User: Which surface does this nanobody cover on the Theileria orientalis ribosomal protein/NADH dehydrogenase domain-containing protein?

Target: MIHPRRLDRIIHASPLSLKYISKVTLRFSNENKLAKSFVRDYFPLMAHENPHIQFHNKCVENKPEHCVIHLEDGSSRVFNLRFYLYPQQLMQRILDLNDD

Starting nanobody: QVQLQESGGGLVQPGGSLRLSCSASGSISDFIIMGWYRQALGKQRELVANIDEDGITYYIDSVKGRFTISRDNAKNMVYLQMNSLKPEDTAVYFCNAKRVSGNPRLADYNYWGQGTQVTVSS

The two are predicted to dock like this:
Amino acid sequence: MIHPRRLDRIIHASPLSLKYISKVTLRFSNENKLAKSFVRDYFPLMAHENPHIQFHNKCVENKPEHCVIHLEDGSSRVFNLRFYLYPQQLMQRILDLNDD
Amino acid sequence: QVQLQESGGGLVQPGGSLRLSCSASGSISDFIIMGWYRQALGKQRELVANIDEDGITYYIDSVKGRFTISRDNAKNMVYLQMNSLKPEDTAVYFCNAKRVSGNPRLADYNYWGQGTQVTVSS
């Protein structure tokens, strides 16, 4: 797992290309500070370089909190938000999908 | 532990129709993505269609306009209506569902059915 400071440096140092992604959806409770921070900070960063991506978030209760990444080929990946302490960790998982 | 079971496969003439069903042994309300894959003899398994928790669908180009995926959370069912079937649709069809993983060593958690054979032949 890349250290959060290193990931931030990588993102800001080079163009962020997410052409493989078509939609990003977060579903989280009102109490999830990580998810709120990700929406506030990372949705705009991703959207700036990638106008083709649709972004959605919803409040959910009594369900596992998650992020779904929809790829341009129609496939998807589902990330469980409880495994992340920092929003940068979620972003790294999303970046790792490009290596597929 | 949820198990998926496909049904509705069989032999059909070109131009015919089949409706595949996928029955879950437990609730599907927390499945994030559900879908159908197929594997023809000697080929890799490929996505056919999926449907997310908002009801948004995706289809590969070769089935667009002919196949329709739907899900019924109340009945714990996913369906694939297949119309205007062609010989190239011949394959074993698998139901797939994705849930968040409770194990940090796994990516998302995938459930697969055992498959149902669809054969399109005159």
């Amino acid at each position: 797992m890349i250290h959060p400071r290193r990931l931030d440096r990588i993102i800001h140092a080079s163009p962020l290309s997410l052409k493989y992604i078509s939609k990003v959806t977060l579903r989280f409770s009102n109490e999830n500070k990580l998810a709120k921070s990700f929406v506030r900070d990372y949705f705009p960063l991703m959207a700036h370089e990638n106008p083709h991506i649709q972004f959605h978030n919803k409040c959910v209760e009594n369900k596992p909190e998650h992020c779904v990444i929809h790829l341009e080929d129609g496939s998807s990946r589902v990330f469980n938000l409880r495994f992340y302490l920092y929003p940068q960790q979620l972003m790294q998982r999303i970046l790792d999908l490009n290596d597929d | 532990q949820v198990q998926l079971q496909e049904s509705g496969g069989g032999l059909v003439q070109p131009g015919g129709s089949l409706r595949l069903s996928c029955s879950a042994s437990g609730s599907i309300s927390d499945f994030i993505i559900m879908g159908w894959y197929r594997q023809a003899l000697g080929k890799q398994r490929e996505l056919v269609a999926n449907i997310d928790e908002d009801g948004i669908t995706y289809y590969i180009d070769s089935v667009k306009g002919r196949f329709t995926i739907s899900r019924d959370n109340a009945k714990n069912m996913v369906y694939l209506q297949m119309n205007s079937l062609k010989p190239e649709d011949t394959a074993v069809y698998f139901c797939n569902a994705k849930r968040v993983s409770g194990n940090p060593r796994l990516a998302d958690y995938n459930y697969w059915g055992q498959g149902t054979q669809v054969t399109v032949s005159s």

Model: It covers a sheet of strands and nearby loops and helices, including target K23, R27, H66, G74, V78 and F83. Every structure and outcome here is computed, not measured. Numbering runs sequentially along each chain, without an antibody scheme.

User: Each design edits the working design, the best binder so far. What does N50P+Y58V do in CDR2?

Model: It is predicted to weaken binding greatly, and no reliable pose emerges. N50 and Y58 originally hydrogen-bond to the backbone of target G74 and D73, respectively. Neither proline nor valine has a side chain able to do that, which may explain the loss.

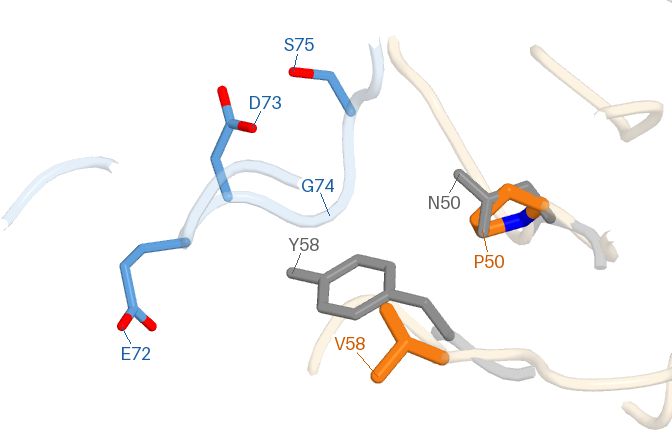
N50P+Y58V overlaid on the earlier pose by target D73 and G74, with old side chains gray, new ones orange and target residues blue. These views use one predicted model apiece and draw its polar contacts as dashes; the text follows the consensus of the predictions, so the two can differ.

User: What about G102E+A107D in CDR3?

Model: This pair is predicted to be beneficial and becomes the working design. Where alanine only grazes target R93, D107 forms salt bridges with R77 and R93 and rests against F79. E102, like glycine, just brushes target N80 and F83. Charge pairing at 107 is the likelier cause, though neither edit appears alone.

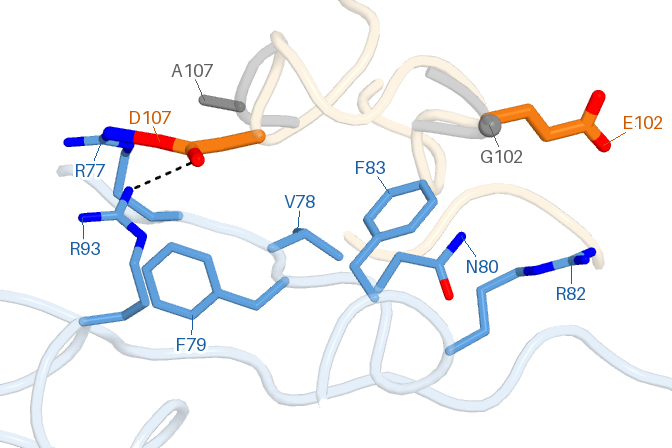
G102E+A107D with target R77, F79, N80, F83 and R93.

User: And P104R, in the same loop?

Model: It is predicted to be neutral, so proline stays. Both residues lie against target F83, and arginine's added hydrogen bond to that backbone brings no evident gain.

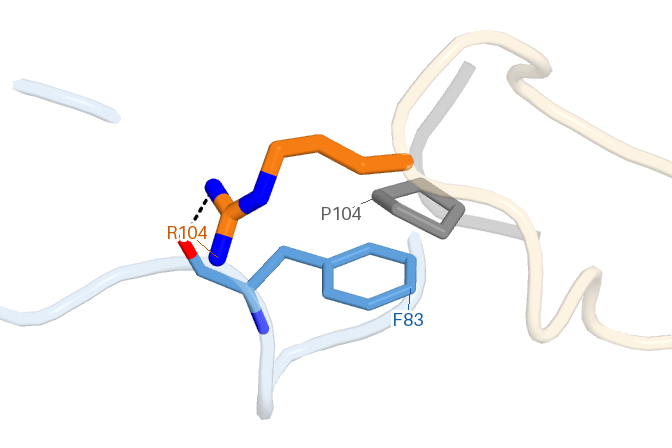
P104R beside target F83.

User: What happens with E102W+P104R+D108R, all in CDR3?

Model: The model finds this design far less likely to bind and cannot place it confidently. P104R alone is tolerated, so suspicion falls on the others. Tryptophan adds bulk near target N80 and F83, while arginine replaces an aspartate bonded to the V78 backbone, bringing positive charge to a basic surface.

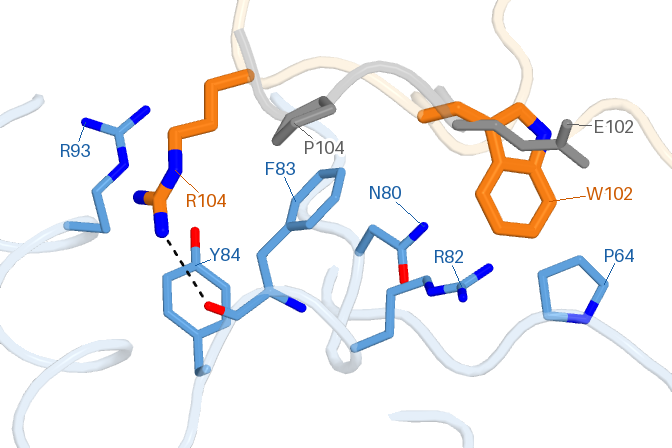
E102W+P104R near target N80, R82 and F83.

User: How does I32K+E53L, spanning CDR1 and CDR2, fare?

Model: It is predicted to be strongly deleterious, with no dependable pose. In the working design, I32 nestles against target H66 and V78, while E53 pairs with R27 and hydrogen-bonds to H66. Putting charge into a hydrophobic contact and stripping it from a salt bridge could each hurt.

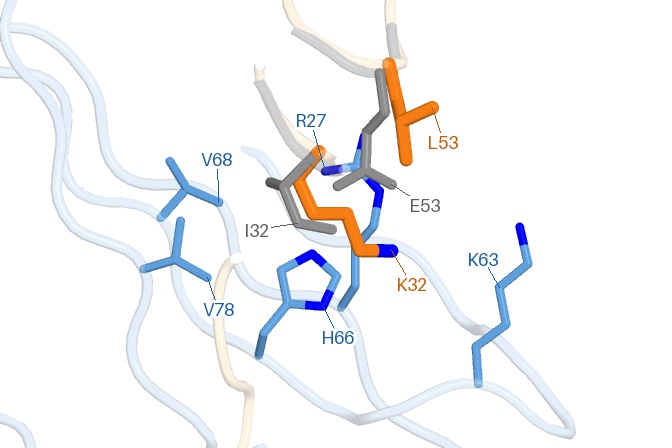
I32K+E53L overlaid on the earlier pose near target R27, H66 and V78.

User: What does R99T do in CDR3?

Model: It is predicted to strengthen binding greatly and joins the working design. Arginine makes no lasting contact, and threonine only skims target V78. Elsewhere, binder Y58 regains its hydrogen bond to target D73, while binder D54 loses target K58. These shifts hardly explain so large a gain; shedding positive charge or settling the loop might.

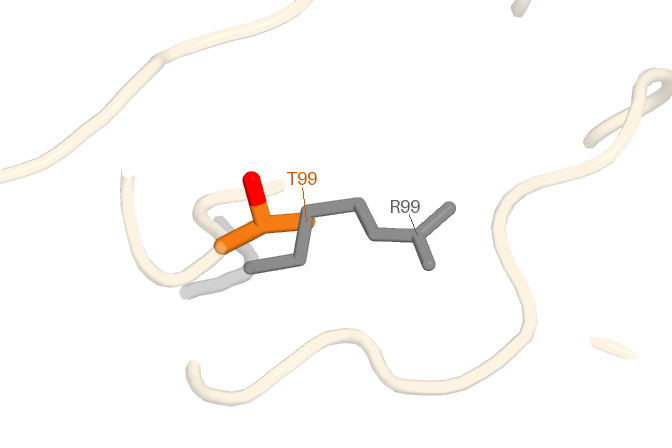
R99T, with no target residue close enough to draw.

User: What of the aromatic edits Y58W+T99Y+D108W, in CDR2 and CDR3?

Model: Together they are predicted to be neutral and are not kept. W58 still covers target D73 and G74, Y99 reaches P64, and W108 spreads over R77, V78 and F79. However, the backbone hydrogen bonds from 58 and 108 disappear, and binder D107 trades its bridge to target R77 for a hydrogen bond to Y84. Added packing may offset lost polar contacts.

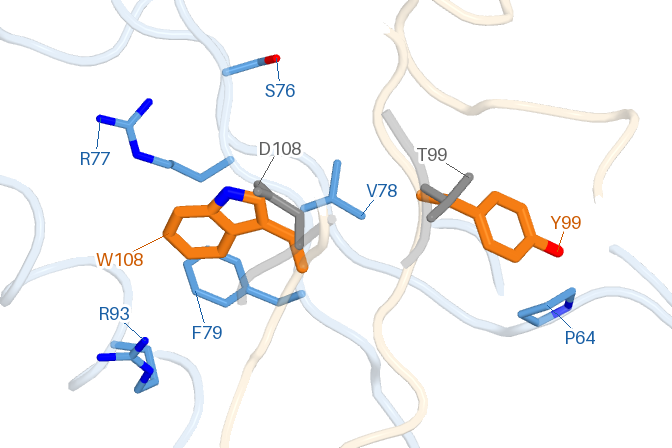
T99Y+D108W by target P64, R77, V78 and F79.

User: And N50D in CDR2?

Model: By the model, it is much less likely to bind. Aspartate hydrogen-bonds to target H70 instead of the G74 backbone, plausibly because it lacks asparagine's hydrogen-donating amide. The neighboring acids switch partners too: binder D52 from target K23 to R27, and binder E53 from R27 to K63. N50 stays.

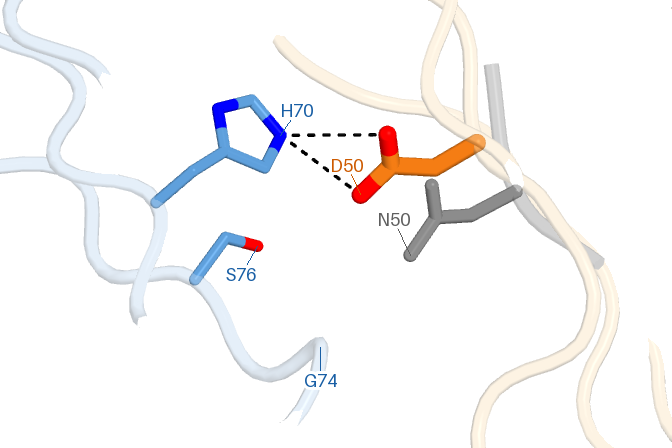
N50D near target H70, G74 and S76.

User: How about I33L in CDR1, joined with N103L+D108Y in CDR3?

Model: A large weakening is predicted, and the pose becomes uncertain. Beforehand, I33 lightly touches target V68, H70 and S76, N103 grazes F83, and D108 bonds to the V78 backbone. The design with W108 tolerates losing that bond, so its loss alone seems an insufficient explanation.

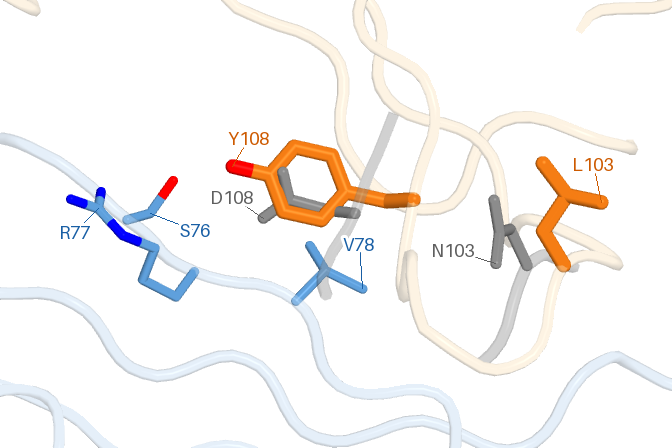
N103L+D108Y near target S76, R77 and V78.

User: What comes of P104R+L106R in CDR3?

Model: Predicted binding is essentially unchanged, so neither is adopted. R104 again bonds to the backbone of target F83, and position 106 has no stable contact as either residue. Binder Y58 loses its hydrogen bond to target D73, at no apparent net cost.

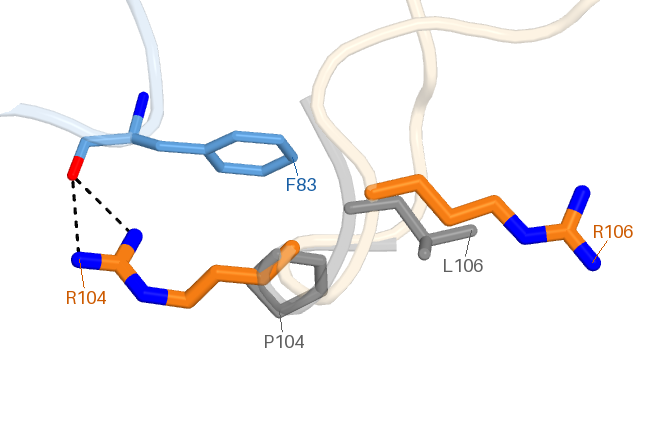
P104R+L106R with target F83.

User: And I33S+Y58Q+D108A, an edit in each CDR?

Model: This is predicted to be highly deleterious. S33 loses touch with the target, Q58 leaves target D73 and G74 for glancing contacts with K23 and H70, and A108 meets V78 without a hydrogen bond. Binder N50 also releases target G74, and binder K98 releases V78. Smaller side chains seem to loosen the whole interface.

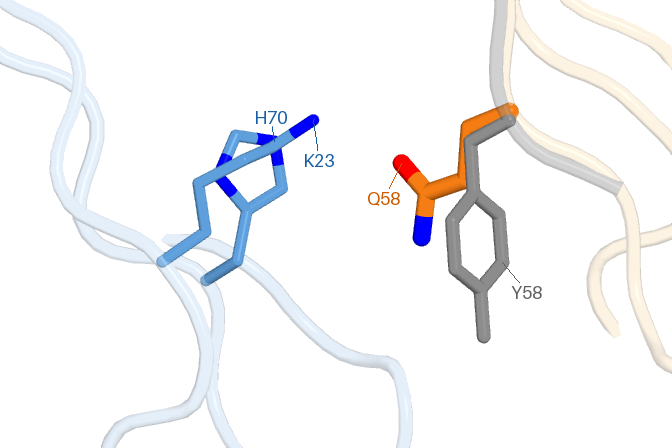
Y58Q near target K23 and H70, with the old binder overlaid on the new pose.

User: What does P104R do alone, now that T99 is present?

Model: It is again predicted to be neutral and is left out. Arginine keeps proline's contact with target F83 and adds the backbone hydrogen bond, so this position appears to accept either.

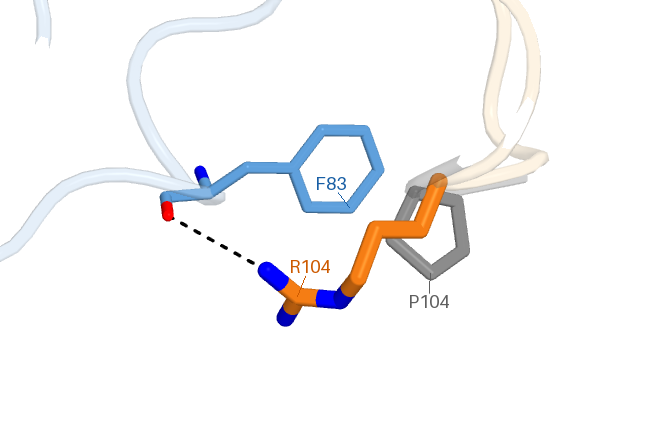
P104R next to target F83.

User: How does I33E+E53D+S101N, across the three CDRs, turn out?

Model: The model rates it far less likely to bind. E33 gains a hydrogen bond to target S76, and N101 preserves serine's backbone bond to N80. The shorter D53 still pairs with target R27 but loses its packing there and its bond to H66. That lost reach, or charge near hydrophobic target V68, may be responsible.

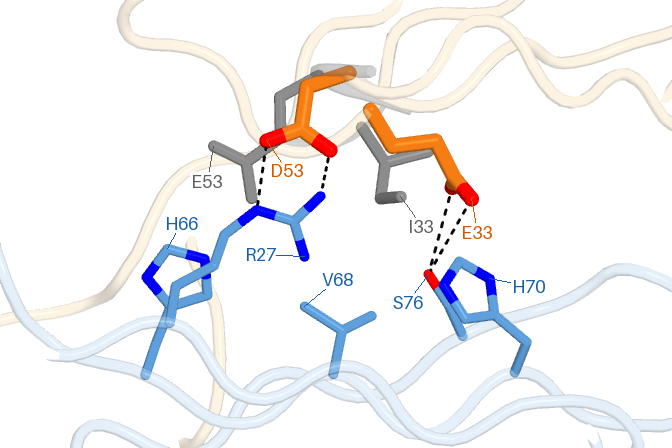
I33E+E53D among target R27, H66, V68, H70 and S76.

User: What about I56T+L106R+Y109E, in CDR2 and CDR3?

Model: It is predicted to strengthen binding, and all three edits enter the working design. Isoleucine only brushes target K23, whereas threonine's hydroxyl can hydrogen-bond to it, and T56 does. Binder D54 gains a bridge to K23, and binder D52 bonds to target H70. Positions 106 and 109 lack lasting contacts before and after, which points toward I56T without isolating it.

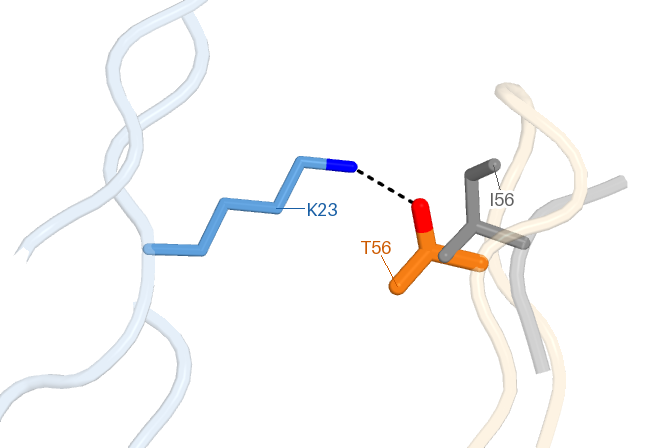
I56T beside target K23.

User: And K98Y, at the base of CDR3?

Model: It is predicted to weaken binding sharply, so lysine stays. K98 lies against target V78, while tyrosine only skims S76 and V78. A flexible chain may fit where a rigid ring cannot.

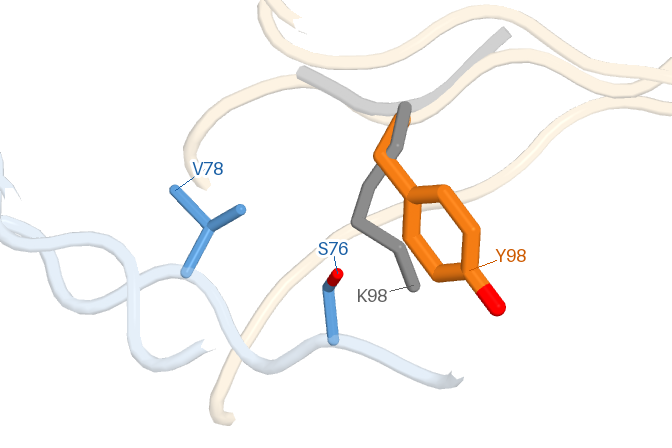
K98Y near target S76 and V78.

User: What does I33Y+D54E do in CDR1 and CDR2?

Model: The pair is predicted to be strongly deleterious. Y33 presses against target V68, H70 and S76 and hydrogen-bonds to H70, but binder D52 loses its own bond to H70. E54 keeps aspartate's bridge to target K23 but drops R27. The new contacts apparently cannot make up for the disturbed CDR2 network.

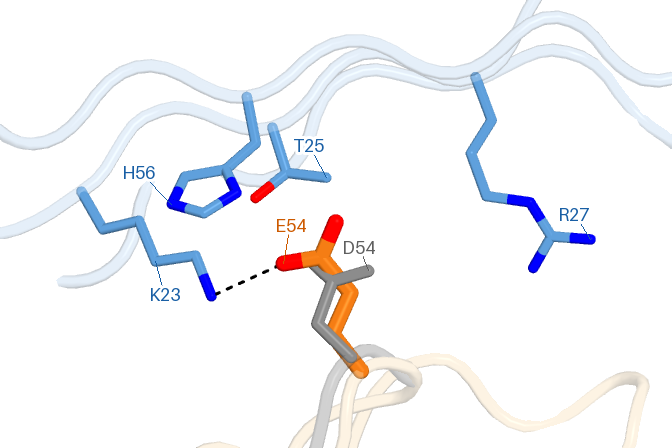
D54E with target K23, T25, R27 and H56.

User: How does I33L fare by itself in CDR1?

Model: By the model, it is less likely to bind and is not kept. Leucine still grazes target H70 and S76 but leaves V68, which binder I32 now meets, and binder D52 loses its bond to H70. Isoleucine's shape may help position its neighbors.

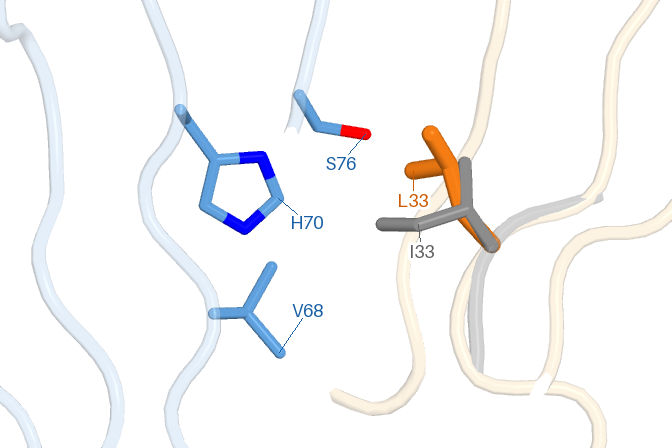
I33L near target V68, H70 and S76.

User: Which design is best overall?

Model: The one carrying I56T+R99T+G102E+L106R+A107D+Y109E, which has a confidently modelled interface and is predicted to be far more likely to bind than the start.

Final nanobody: QVQLQESGGGLVQPGGSLRLSCSASGSISDFIIMGWYRQALGKQRELVANIDEDGTTYYIDSVKGRFTISRDNAKNMVYLQMNSLKPEDTAVYFCNAKTVSENPRRDDENYWGQGTQVTVSS

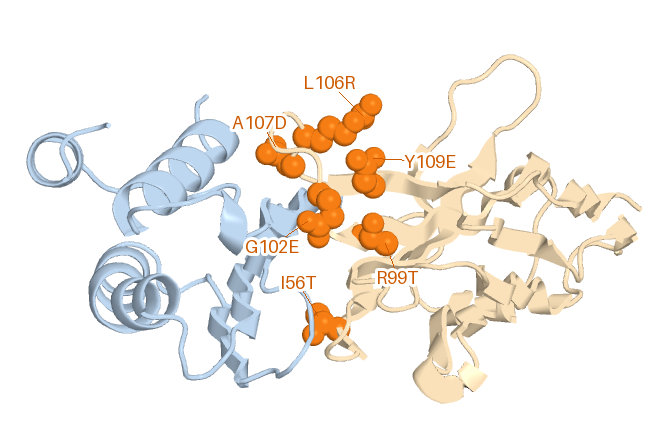
The final complex, with the target pale blue, the binder pale orange and side chains that differ from the start as orange spheres.

User: What does this target want from a binder?

Model: The predictions favor acidic and polar side chains placed against its basic patches. Binder D52, E53, D54 and T56 together engage target K23 and R27, and binder D107 pairs with R77 and R93. In the final model, binder E102 also reaches target R82, and binder D30 reaches K63. Around target H66 and V78, they favor hydrophobic contact from binder I32, V100 and the chain of K98. The target's D73 and G74 loop suits an amide at binder 50 and an aromatic ring at 58, while binder S101 and D108 hydrogen-bond to target N80 and V78.

Binder 104 accepts proline or arginine, and 99 does much better with threonine than arginine. The clearest edits to avoid are N50D, K98Y and I33L. Every design that replaces I33 or E53 fares worse in the predictions, though mostly alongside other edits, and extra contacts alone do not ensure a gain.